# Substitutions in a minibinder against an archaeal ABC transporter ATPase

The target was the ATPase component of an archaeal ABC-type multidrug transport system.

Target sequence: MLGPNGAGKTTFINILVGLVRKSGGTARVFGHDVEDDYRQTRDAIGLAPQEFNVDRFFPIREVLEHKAGYHGVPANEAADRADEVLKQVGIYDKRDTRFDWLSGGMKRRFLLARALITDPDLLILDEPTAGVDVQLRRDLWDLVTDLNEQGKTILLTTHYIEEAERLCDEVAILDSGQVRTVATPAELKDRGTDRIVVELRSPPATLPDLLSDDDRVEAVELDGHQLTVTARNGGLVAPNLVRELDRADIEIVDLEITRTSLEEIFVELTSSDETGNDIDSDDEATGDTGEGDDTDQPREEQQVAPDGGQR

Starting binder sequence: MSRPEEFAAKIAAALAEALGPEEFSRFMRSVEEEKEKESEPPLYDIFMRRFKELIRELLRRSQ

Predicted structure:
């Protein structure tokens, strides 16, 4: 049994979005048939990394033309394809703008356009809406959904349950190369809870029967001056909690709502399943950064420092 | 098939479709060779680990 150290460490989470569909022949995996009747090149895979690793000084249309040309698209077709993908992601009017001058949301759209330049069958998106505000995130989700509906298979990583809920048919939670659970977004969302932590001026002698009619509430605990309510949708629960404490004449000194992260959900699941699956530090023992650092950082583990890669 | 196996099989189907037979066979052989070395983890865990490494390599190449 692993001690608390393995259970409390930051873990890397990968979540799949999109439907995998059989459409032709079959190959065998895990004793089951898998289809393999397709293209012979990596051009059929489009990749959108989390980190912005883009030539910042050229207009984005020219960056796309170069990428298409690198993959063997003739020059006249490369220009047309660049315009097509820029229109598809809704930033064609920025085609002569340098990448660095794009807004954060437009930068994300450009990464999608770049991933689409070869018209791939499989898109792999690494944290596609990380660092994007709520409205731009929703617009990007709609775009990803549209691409899937056009027949593209989409795999994405995310640590946001809402993103997985919006985009994914199924999600897998991975920790150090181990699949901890596979669930639908609805099942994962049901595990995501908020903590409402209330500091009280004086601990009451007995805990009143708080929030008994609210089925979003999973636990109410009092430890000295600190009342902790574990609930789904803590922002909806907290006002009622405040009203009930006021009715009970219990004075509040401070109140904080803390959302449970996907990492915390994963840790909780592992703690509940103490059945012999060790949480080792495989990802960190290999000198990699399994905590979601998939960027092409110059001094990172990604290439295991070839002698010339010192920079 | 367990749920993790079904999930991994869906990824494998997408890779077979996208990579072509030679690259897909090499990838699956690497999974099988790793499984022979690490007998305790289920095959789907080893598959997902090798898949993550494949994606990292493809990201480096795509620059």
């Amino acid at each position: 049994m692993l001690g608390p150290n393995g259970a409390g460490k930051t873990t890397f989470i990968n979540i799949l979005v999109g439907l995998v569909r059989k459409s032709g022949g079959t190959a065998r995996v895990f004793g089951h048939d898998v289809e393999d009747d397709y293209r012979q090149t990596r051009d059929a895979i489009g990749l959108a990394p989390q980190e912005f690793n883009v030539d910042r000084f050229f207009p984005i249309r020219e960056v796309l033309e170069h990428k298409a040309g690198y993959h063997g698209v003739p020059a006249n077709e490369a220009a047309d394809r660049a315009d097509e993908v820029l229109k598809q992601v809704g930033i064609y009017d920025k085609r002569d703008t340098r990448f660095d001058w794009l807004s954060g949301g437009m930068k994300r759209r450009f990464l999608l356009a770049r991933a689409l330049i070869t018209d791939p069958d499989l898109l792999i998106l690494d944290e596609p809406t990380a660092g994007v505000d709520v409205q731009l995130r929703r617009d990007l989700w709609d775009l990803v959904t549209d691409l899937n509906e056009q027949g593209k298979t989409i795999l994405l990583t995310t640590h946001y349950i809402e993103e997985a809920e919006r985009l994914c048919d199924e999600v897998a939670i991975l920790d150090s190369g181990q699949v901890r659970t596979v669930a639908t977004p609805a099942e994962l969302k049901d595990r995501g809870t908020d903590r409402i932590v209330v500091e009280l001026r004086s601990p009451p002698a007995t805990l009143p029967d708080l929030l008994s009619d609210d089925d979003r509430v999973e636990a109410v605990e009092l430890d000295g001056h600190q009342l902790t309510v574990t609930a789904r949708n803590g922002g909806l629960v907290a006002p009622n909690l405040v009203r009930e404490l006021d009715r009970a004449d219990i004075e509040i000194v401070d109140l904080e709502i803390t959302r449970t992260s996907l990492e915390e959900i994963f840790v909780e699941l592992t703690s509940s399943d103490e059945t012999g699956n060790d949480i080792d530090s495989d990802d960190e023992a290999t000198g990699d950064t399994g905590e979601g650092d998939d960027t092409d950082q110059p001094r990172e583990e990604q290439q295991v420092a070839p002698d010339g890669g010192q920079r | 098939m367990s749920r993790p196996e079904e999930f991994a099989a869906k990824i494998a189907a997408a890779l077979a479709e996208a990579l072509g037979p030679e690259e897909f066979s090499r990838f699956m052989r690497s999974v099988e060779e790793e499984k022979e070395k690490e007998s305790e983890p289920p095959l789907y865990d080893i598959f997902m680990r090798r898949f993550k490494e494949l994606i990292r390599e493809l990201l480096r190449r795509s620059q």

All structures and binding outcomes were computational predictions, and none was measured.

(1) The first mutant had aspartate in place of Glu17 in binder helix 1 and leucine in place of Lys52 in helix 3. Predicted affinity increased relative to the starting design. Binder position 17 remained at the margin of the interface. Lys52 had rested against target Phe12, whereas leucine only grazed target Phe12 and Leu174, but the binder shifted and brought its Met48 against target Val179. That nonpolar contact may have helped, although neither substitution could be credited alone. Both were carried forward into the parent sequence, the best design so far and the reference for the next mutant.

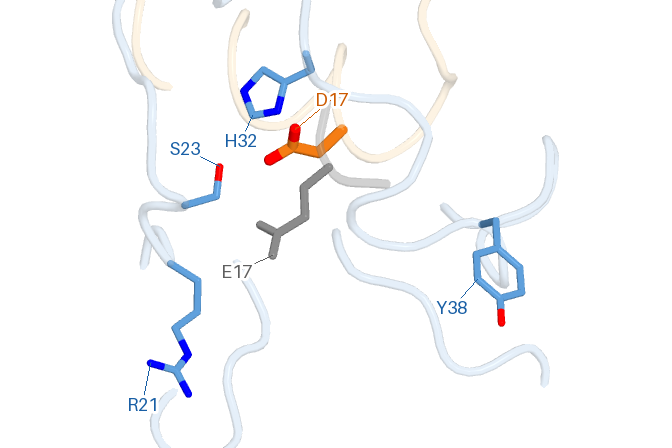
Aspartate (orange) in place of binder Glu17 (gray), with target Arg21, Ser23, His32 and Tyr38 in blue. In every panel, a dashed line is a polar contact in that particular model; the text goes by what most predictions agree on, which may be fewer bonds.

(2) Valine in place of Lys10, in helix 1, was predicted to impair the binder. Lysine had formed a salt bridge with target Glu170, and the mutant could not be placed reliably on the target. A short, uncharged side chain cannot pair with glutamate, which probably accounted for the loss. Lys10 was retained.

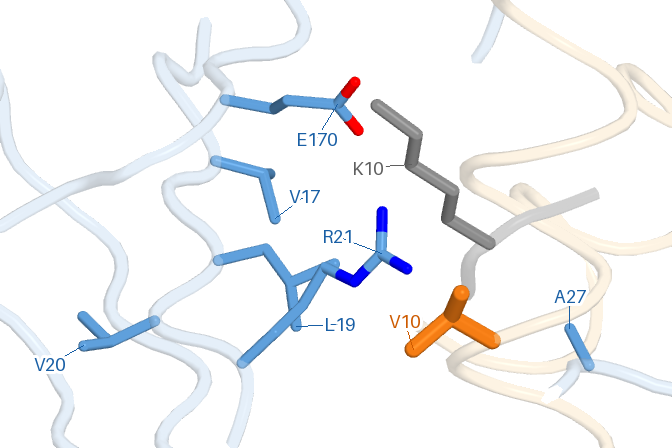
Valine in place of binder Lys10, with target Val17, Leu19, Arg21 and Glu170.

(3) With glutamine in place of Arg49, in helix 3, the binder was expected to bind about as tightly as the parent sequence. Arginine had only brushed target Gly177, while glutamine, in a shifted pose, lay against it and hydrogen-bonded to its backbone. The added bond brought no evident benefit, perhaps because it merely replaced bonds to water. The substitution was not adopted.

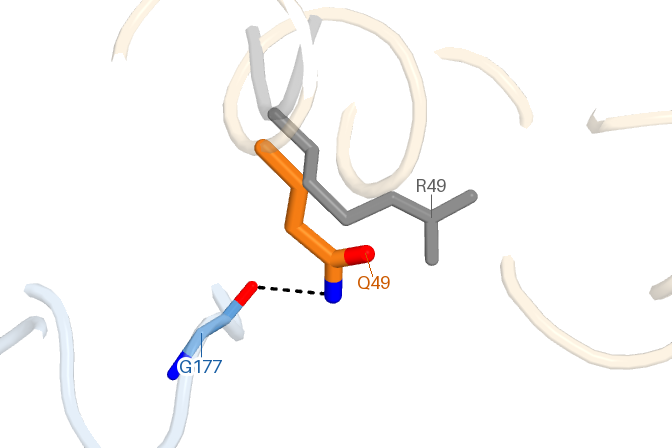
Glutamine in place of binder Arg49, with target Gly177.

(4) Leucine in place of Ala14, in helix 1, raised the predicted affinity. Alanine had scarcely reached Leu122 and Thr153 on the target's strands, and leucine packed against both. As the binder moved, its Ser62 gained contact with target Leu47, and its Ala18 drew away from target Ala44 and Leu122. The larger hydrophobic side chain probably covered strand surface that a methyl group had left open. Leu14 entered the parent sequence.

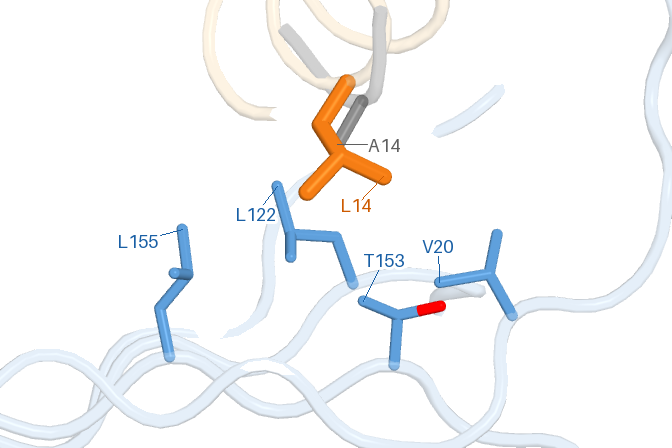
Leucine in place of binder Ala14, with target Val20, Leu122, Thr153 and Leu155.

(5) Histidine in place of Tyr44, in helix 3, gave a binder modelled as roughly equivalent. The pose changed, but histidine lay against target Val179 as tyrosine had, suggesting that either flat ring could serve this contact. The parent sequence kept Tyr44.

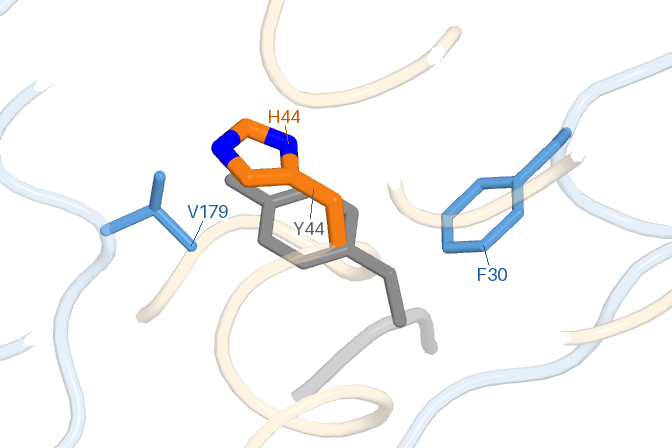
Histidine in place of binder Tyr44, with target Phe30 and Val179.

(6) With lysine in place of Arg3, in helix 1, the binder was expected to bind less tightly. Arginine had formed salt bridges with target Glu170 and Glu187. Lysine preserved the bridge to Glu187 and the packing against target Val182, but lost Glu170. In the altered pose, binder Met1 met target Val29 and binder Gln63 left target Pro49. The broad guanidinium group of arginine seemed better able to span the glutamates than a single amino group, and Arg3 was kept.

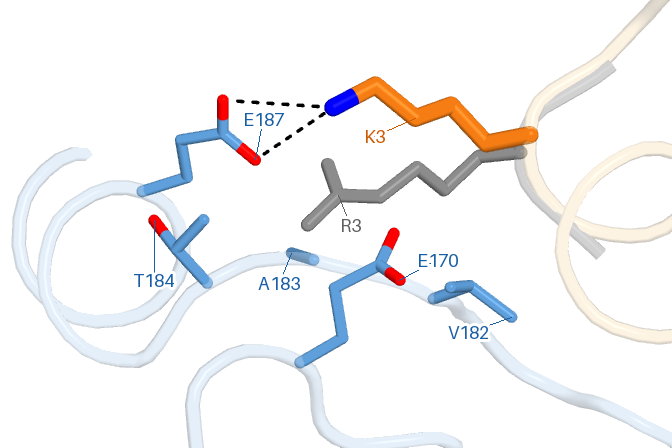
Lysine in place of binder Arg3, with target Glu170, Val182 and Glu187.

(7) Phenylalanine in place of Arg56, in helix 3, lowered the computed affinity. Arginine had made glancing contact with target Met1 and Leu2, and phenylalanine was just as loosely associated with target Asp126 and Thr157. Elsewhere, binder Gln63 gained a backbone hydrogen bond to target Asn53. These contacts did not explain the decline. The parent sequence was unchanged.

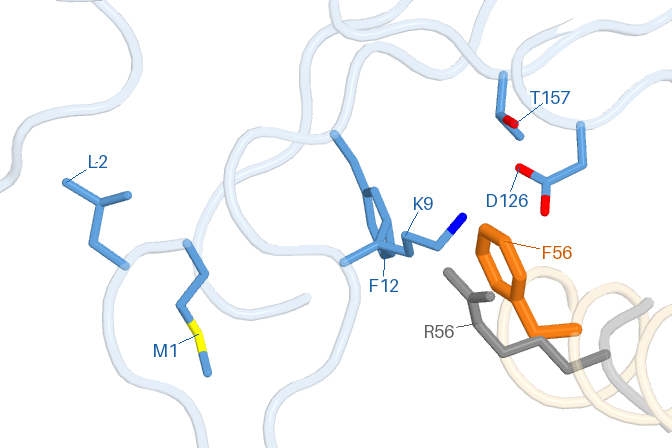
Phenylalanine in place of binder Arg56, with target Met1, Leu2, Asp126 and Thr157.

(8) Threonine in place of Asp17, in helix 1, together with histidine in place of the C-terminal Gln63, was predicted to impair the binder severely. Aspartate had sat near the like-charged target Asp37, and threonine only skimmed target Tyr38. Glutamine had packed against target Pro49 and Asn53, whereas histidine, with the binder repositioned, made only light contact with target Lys67. Lost packing may have outweighed any relief of charge repulsion, but the two effects could not be separated. Neither substitution was kept.

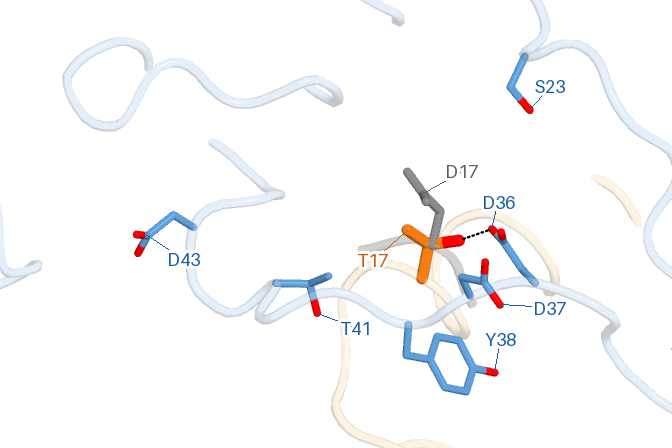
Threonine in place of binder Asp17, with target Asp36, Asp37, Tyr38 and Thr41.

(9) With glutamate in place of Ala18 in helix 1 and alanine in place of Leu58 in helix 3, weaker binding was expected. Glutamate maintained the contact with target Ile45 and added one with target Leu122, but Ala58 hardly reached target Leu47, against which leucine had rested. The binder also moved, separating its Ser62 from target Leu47 and its Gln63 from target Pro49. Either a charge beside nonpolar residues or the reduced packing of helix 3 could have been responsible. Both substitutions were discarded.

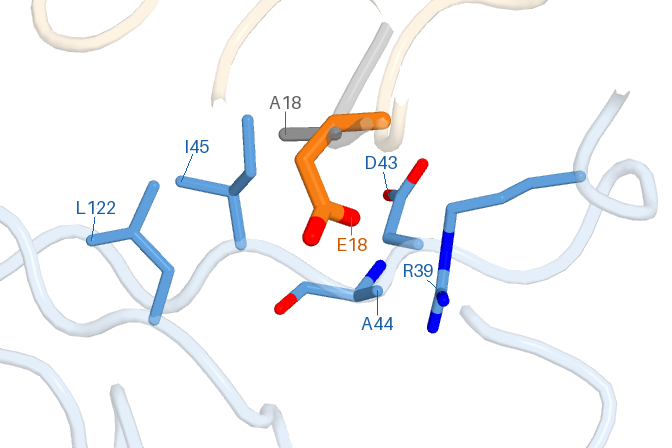
Glutamate in place of binder Ala18, with target Ala44, Ile45 and Leu122.

(10) Glutamine in place of Met48, in helix 3, sharply decreased the predicted affinity. Methionine had lain against target Val179, and no dependable binding arrangement emerged for the mutant. Because the two side chains are similar in length, the likely cause was a polar amide at a site suited to a hydrophobic group. Met48 stayed in the parent sequence.

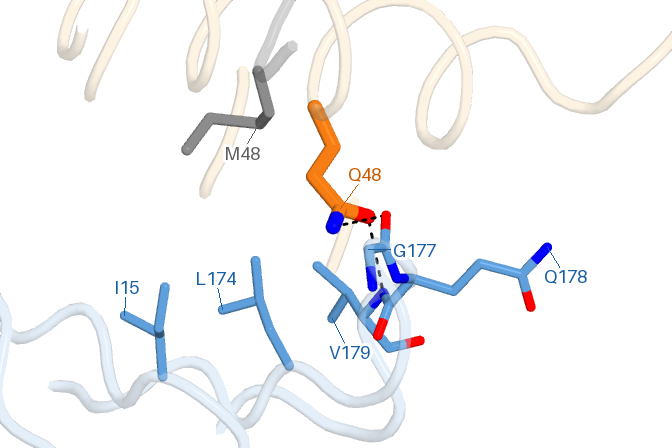
Glutamine in place of binder Met48, with target Ile15, Leu174 and Val179.

(11) Serine in place of Asp45, in helix 3, yielded a binder computed to be weaker. Both residues hydrogen-bonded to the backbone of target Val179, but only aspartate also packed against target Gln178. Binder Tyr44 gained contact with target Phe30, while binder Leu58 lost its packing with target Leu47. The hydrogen bond alone was apparently insufficient, and the size or charge of aspartate may also have mattered. Asp45 was retained.

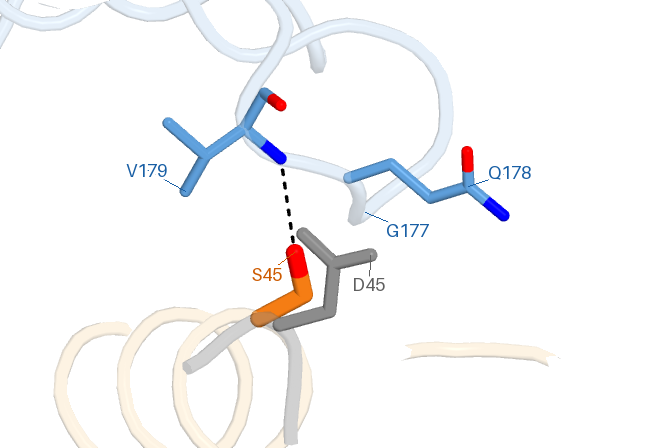
Serine in place of binder Asp45, with target Gly177, Gln178 and Val179.

(12) With serine in place of Leu14, in helix 1, the binder was expected to bind far less tightly. Close packing against target Leu122 and Thr153 dwindled to marginal contact, and a change of pose took binder Ser62 away from target Leu47. A small polar side chain presumably could not cover this surface, in agreement with the earlier advantage of leucine over alanine. Leu14 was kept.

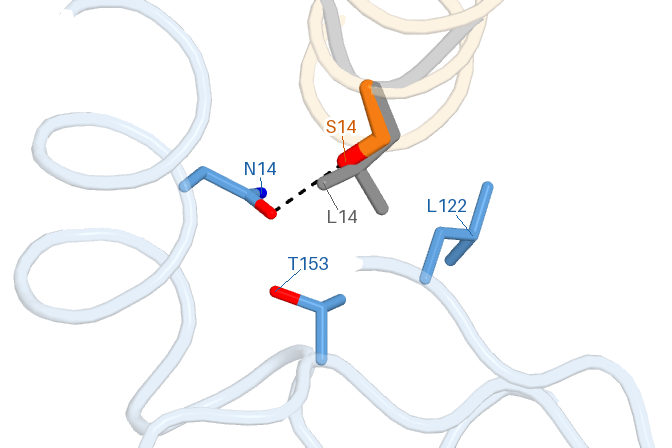
Serine in place of binder Leu14, with the previous binder superimposed on the new pose and target Asn14, Leu122 and Thr153 shown.

(13) Methionine in place of Leu59, in helix 3, increased the modelled affinity. Methionine kept leucine's contacts with target Leu47, Pro49 and Asp126 and extended them to target Ala48 and Ile124. The accompanying shift brought binder Phe7 against target Asn14 and moved binder Leu58 and Ser62 off target Leu47. The longer, unbranched side chain probably adapted better to the surface across these strands. Met59 was carried forward.

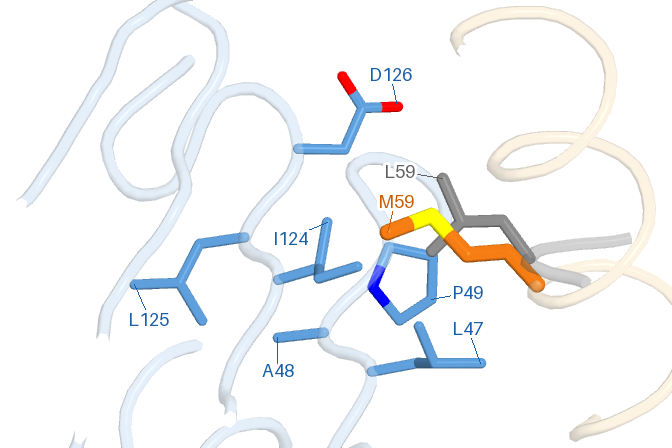
Methionine in place of binder Leu59, with target Leu47, Ala48, Pro49, Ile124 and Asp126.

(14) Glycine in place of Ala8, in helix 1, was predicted to give a poorer binder. Alanine had only brushed target Phe30, glycine made no persistent contact, and binder Phe7 lost its packing with target Asn14 as the pose changed. Since position 8 had contributed little direct contact, the cost may have come from glycine's tendency to destabilize helices. The substitution was not adopted.

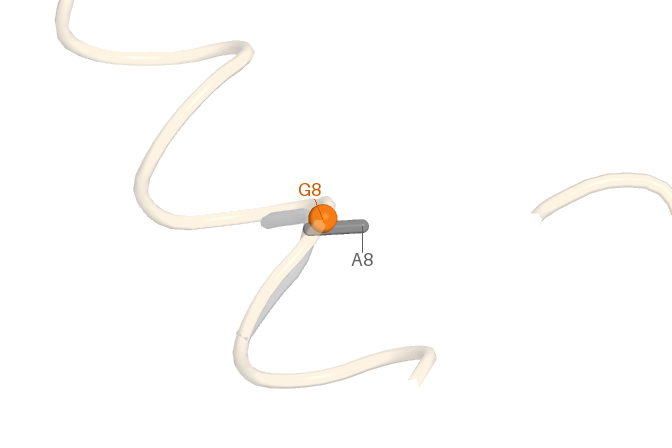
Glycine in place of binder Ala8, with the previous binder superimposed on the new pose and no target residue near enough to be drawn.

(15) With valine in place of Ala8 in helix 1 and aspartate in place of Ser62 in helix 3, tighter binding was expected. Valine gave up alanine's slight contact with target Phe30 and made no lasting one of its own. Ser62 had formed a backbone hydrogen bond to target Lys67, whereas aspartate formed a salt bridge with that lysine and packed against target Leu47. In the new pose, binder Phe51 met target Leu155 and binder Phe7 left target Asn14. The charge pair was a plausible source of the gain, although neither substitution was tested alone. Both entered the parent sequence.

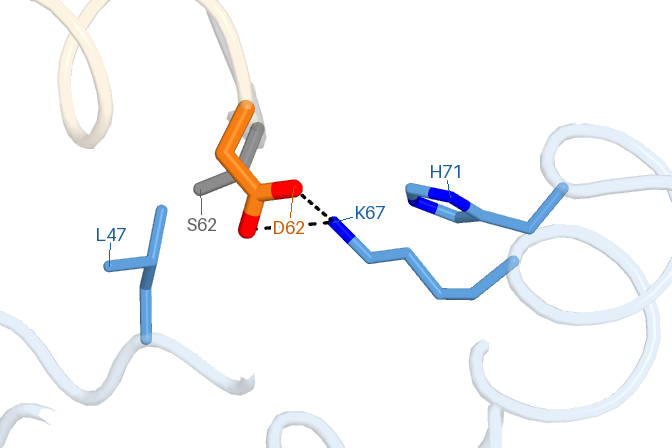
Aspartate in place of binder Ser62, with target Leu47, Lys67 and His71.

(16) Histidine in place of the C-terminal Gln63 left the predicted affinity about the same. Glutamine had packed against and hydrogen-bonded to target Asn53, while histidine only grazed target Asn53, Tyr70 and Arg114. Glutamine's contacts therefore appeared dispensable here. This hinted that the large loss in mutant 8 involved Thr17 or the combination, although the parent sequence had since changed. Gln63 was retained.

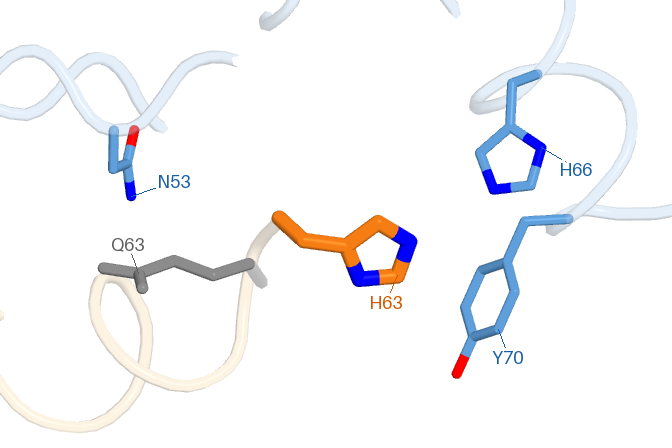
Histidine in place of binder Gln63, with target Asn53, His66 and Tyr70.

(17) Arginine in place of Leu14, in helix 1, produced a binder modelled as impaired. Arginine still lay against target Leu122 and Thr153 but lacked leucine's contact with target Leu155, and a shift separated binder Met59 from target Ala48. Its aliphatic stem probably replaced part of leucine's packing, while its charged tip suited the largely nonpolar patch poorly. Leu14 was kept.

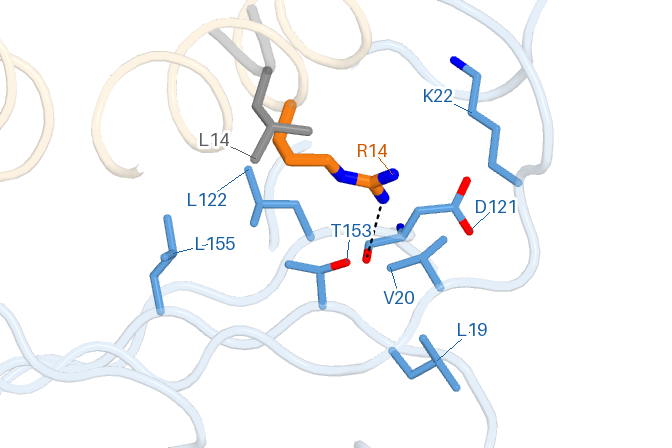
Arginine in place of binder Leu14, with target Asp121, Leu122, Thr153 and Leu155.

The best design was mutant 15, which differed from the start by Val8, Leu14, Asp17, Leu52, Met59 and Asp62. It was predicted to bind far better than the starting design, and its interface was modelled with confidence.

Final binder sequence: MSRPEEFVAKIAALLADALGPEEFSRFMRSVEEEKEKESEPPLYDIFMRRFLELIRELMRRDQ

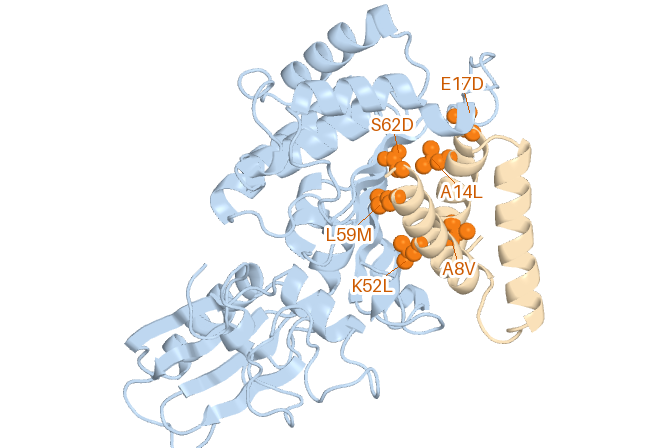
The final complex, with the target in pale blue, the binder in pale orange and the side chains that differ from the start as orange spheres.

Overall, the predictions favored a binder whose helices 1 and 3 laid hydrophobic side chains across the target's strands. The clearest preferences were leucine at binder position 14, against target Leu122, Thr153 and Leu155; methionine at 48, against target Val17, Leu174 and Val179; and flexible methionine at 59, reaching target Leu47, Ala48 and Ile124. Binder Phe7, Ile11, Phe51 and Ile55 extended this surface but were never varied.

Around this core, the predictions favored complementary polar groups on the binder: arginine at 3 for target Glu170 and Glu187, lysine at 10 for target Glu170, and aspartate at 45 for target Gln178 and the Val179 backbone. Binder Asp62, facing target Lys67, was favored only as part of a double substitution, as were Val8, Asp17 and Leu52. Binder positions 44, 49 and 63 tolerated the single substitutions tried. The predictions disfavored polar or charged replacements at 14 and 48, loss of the salt bridges to target Glu170, serine at 45, glycine at helical position 8 and phenylalanine at 56.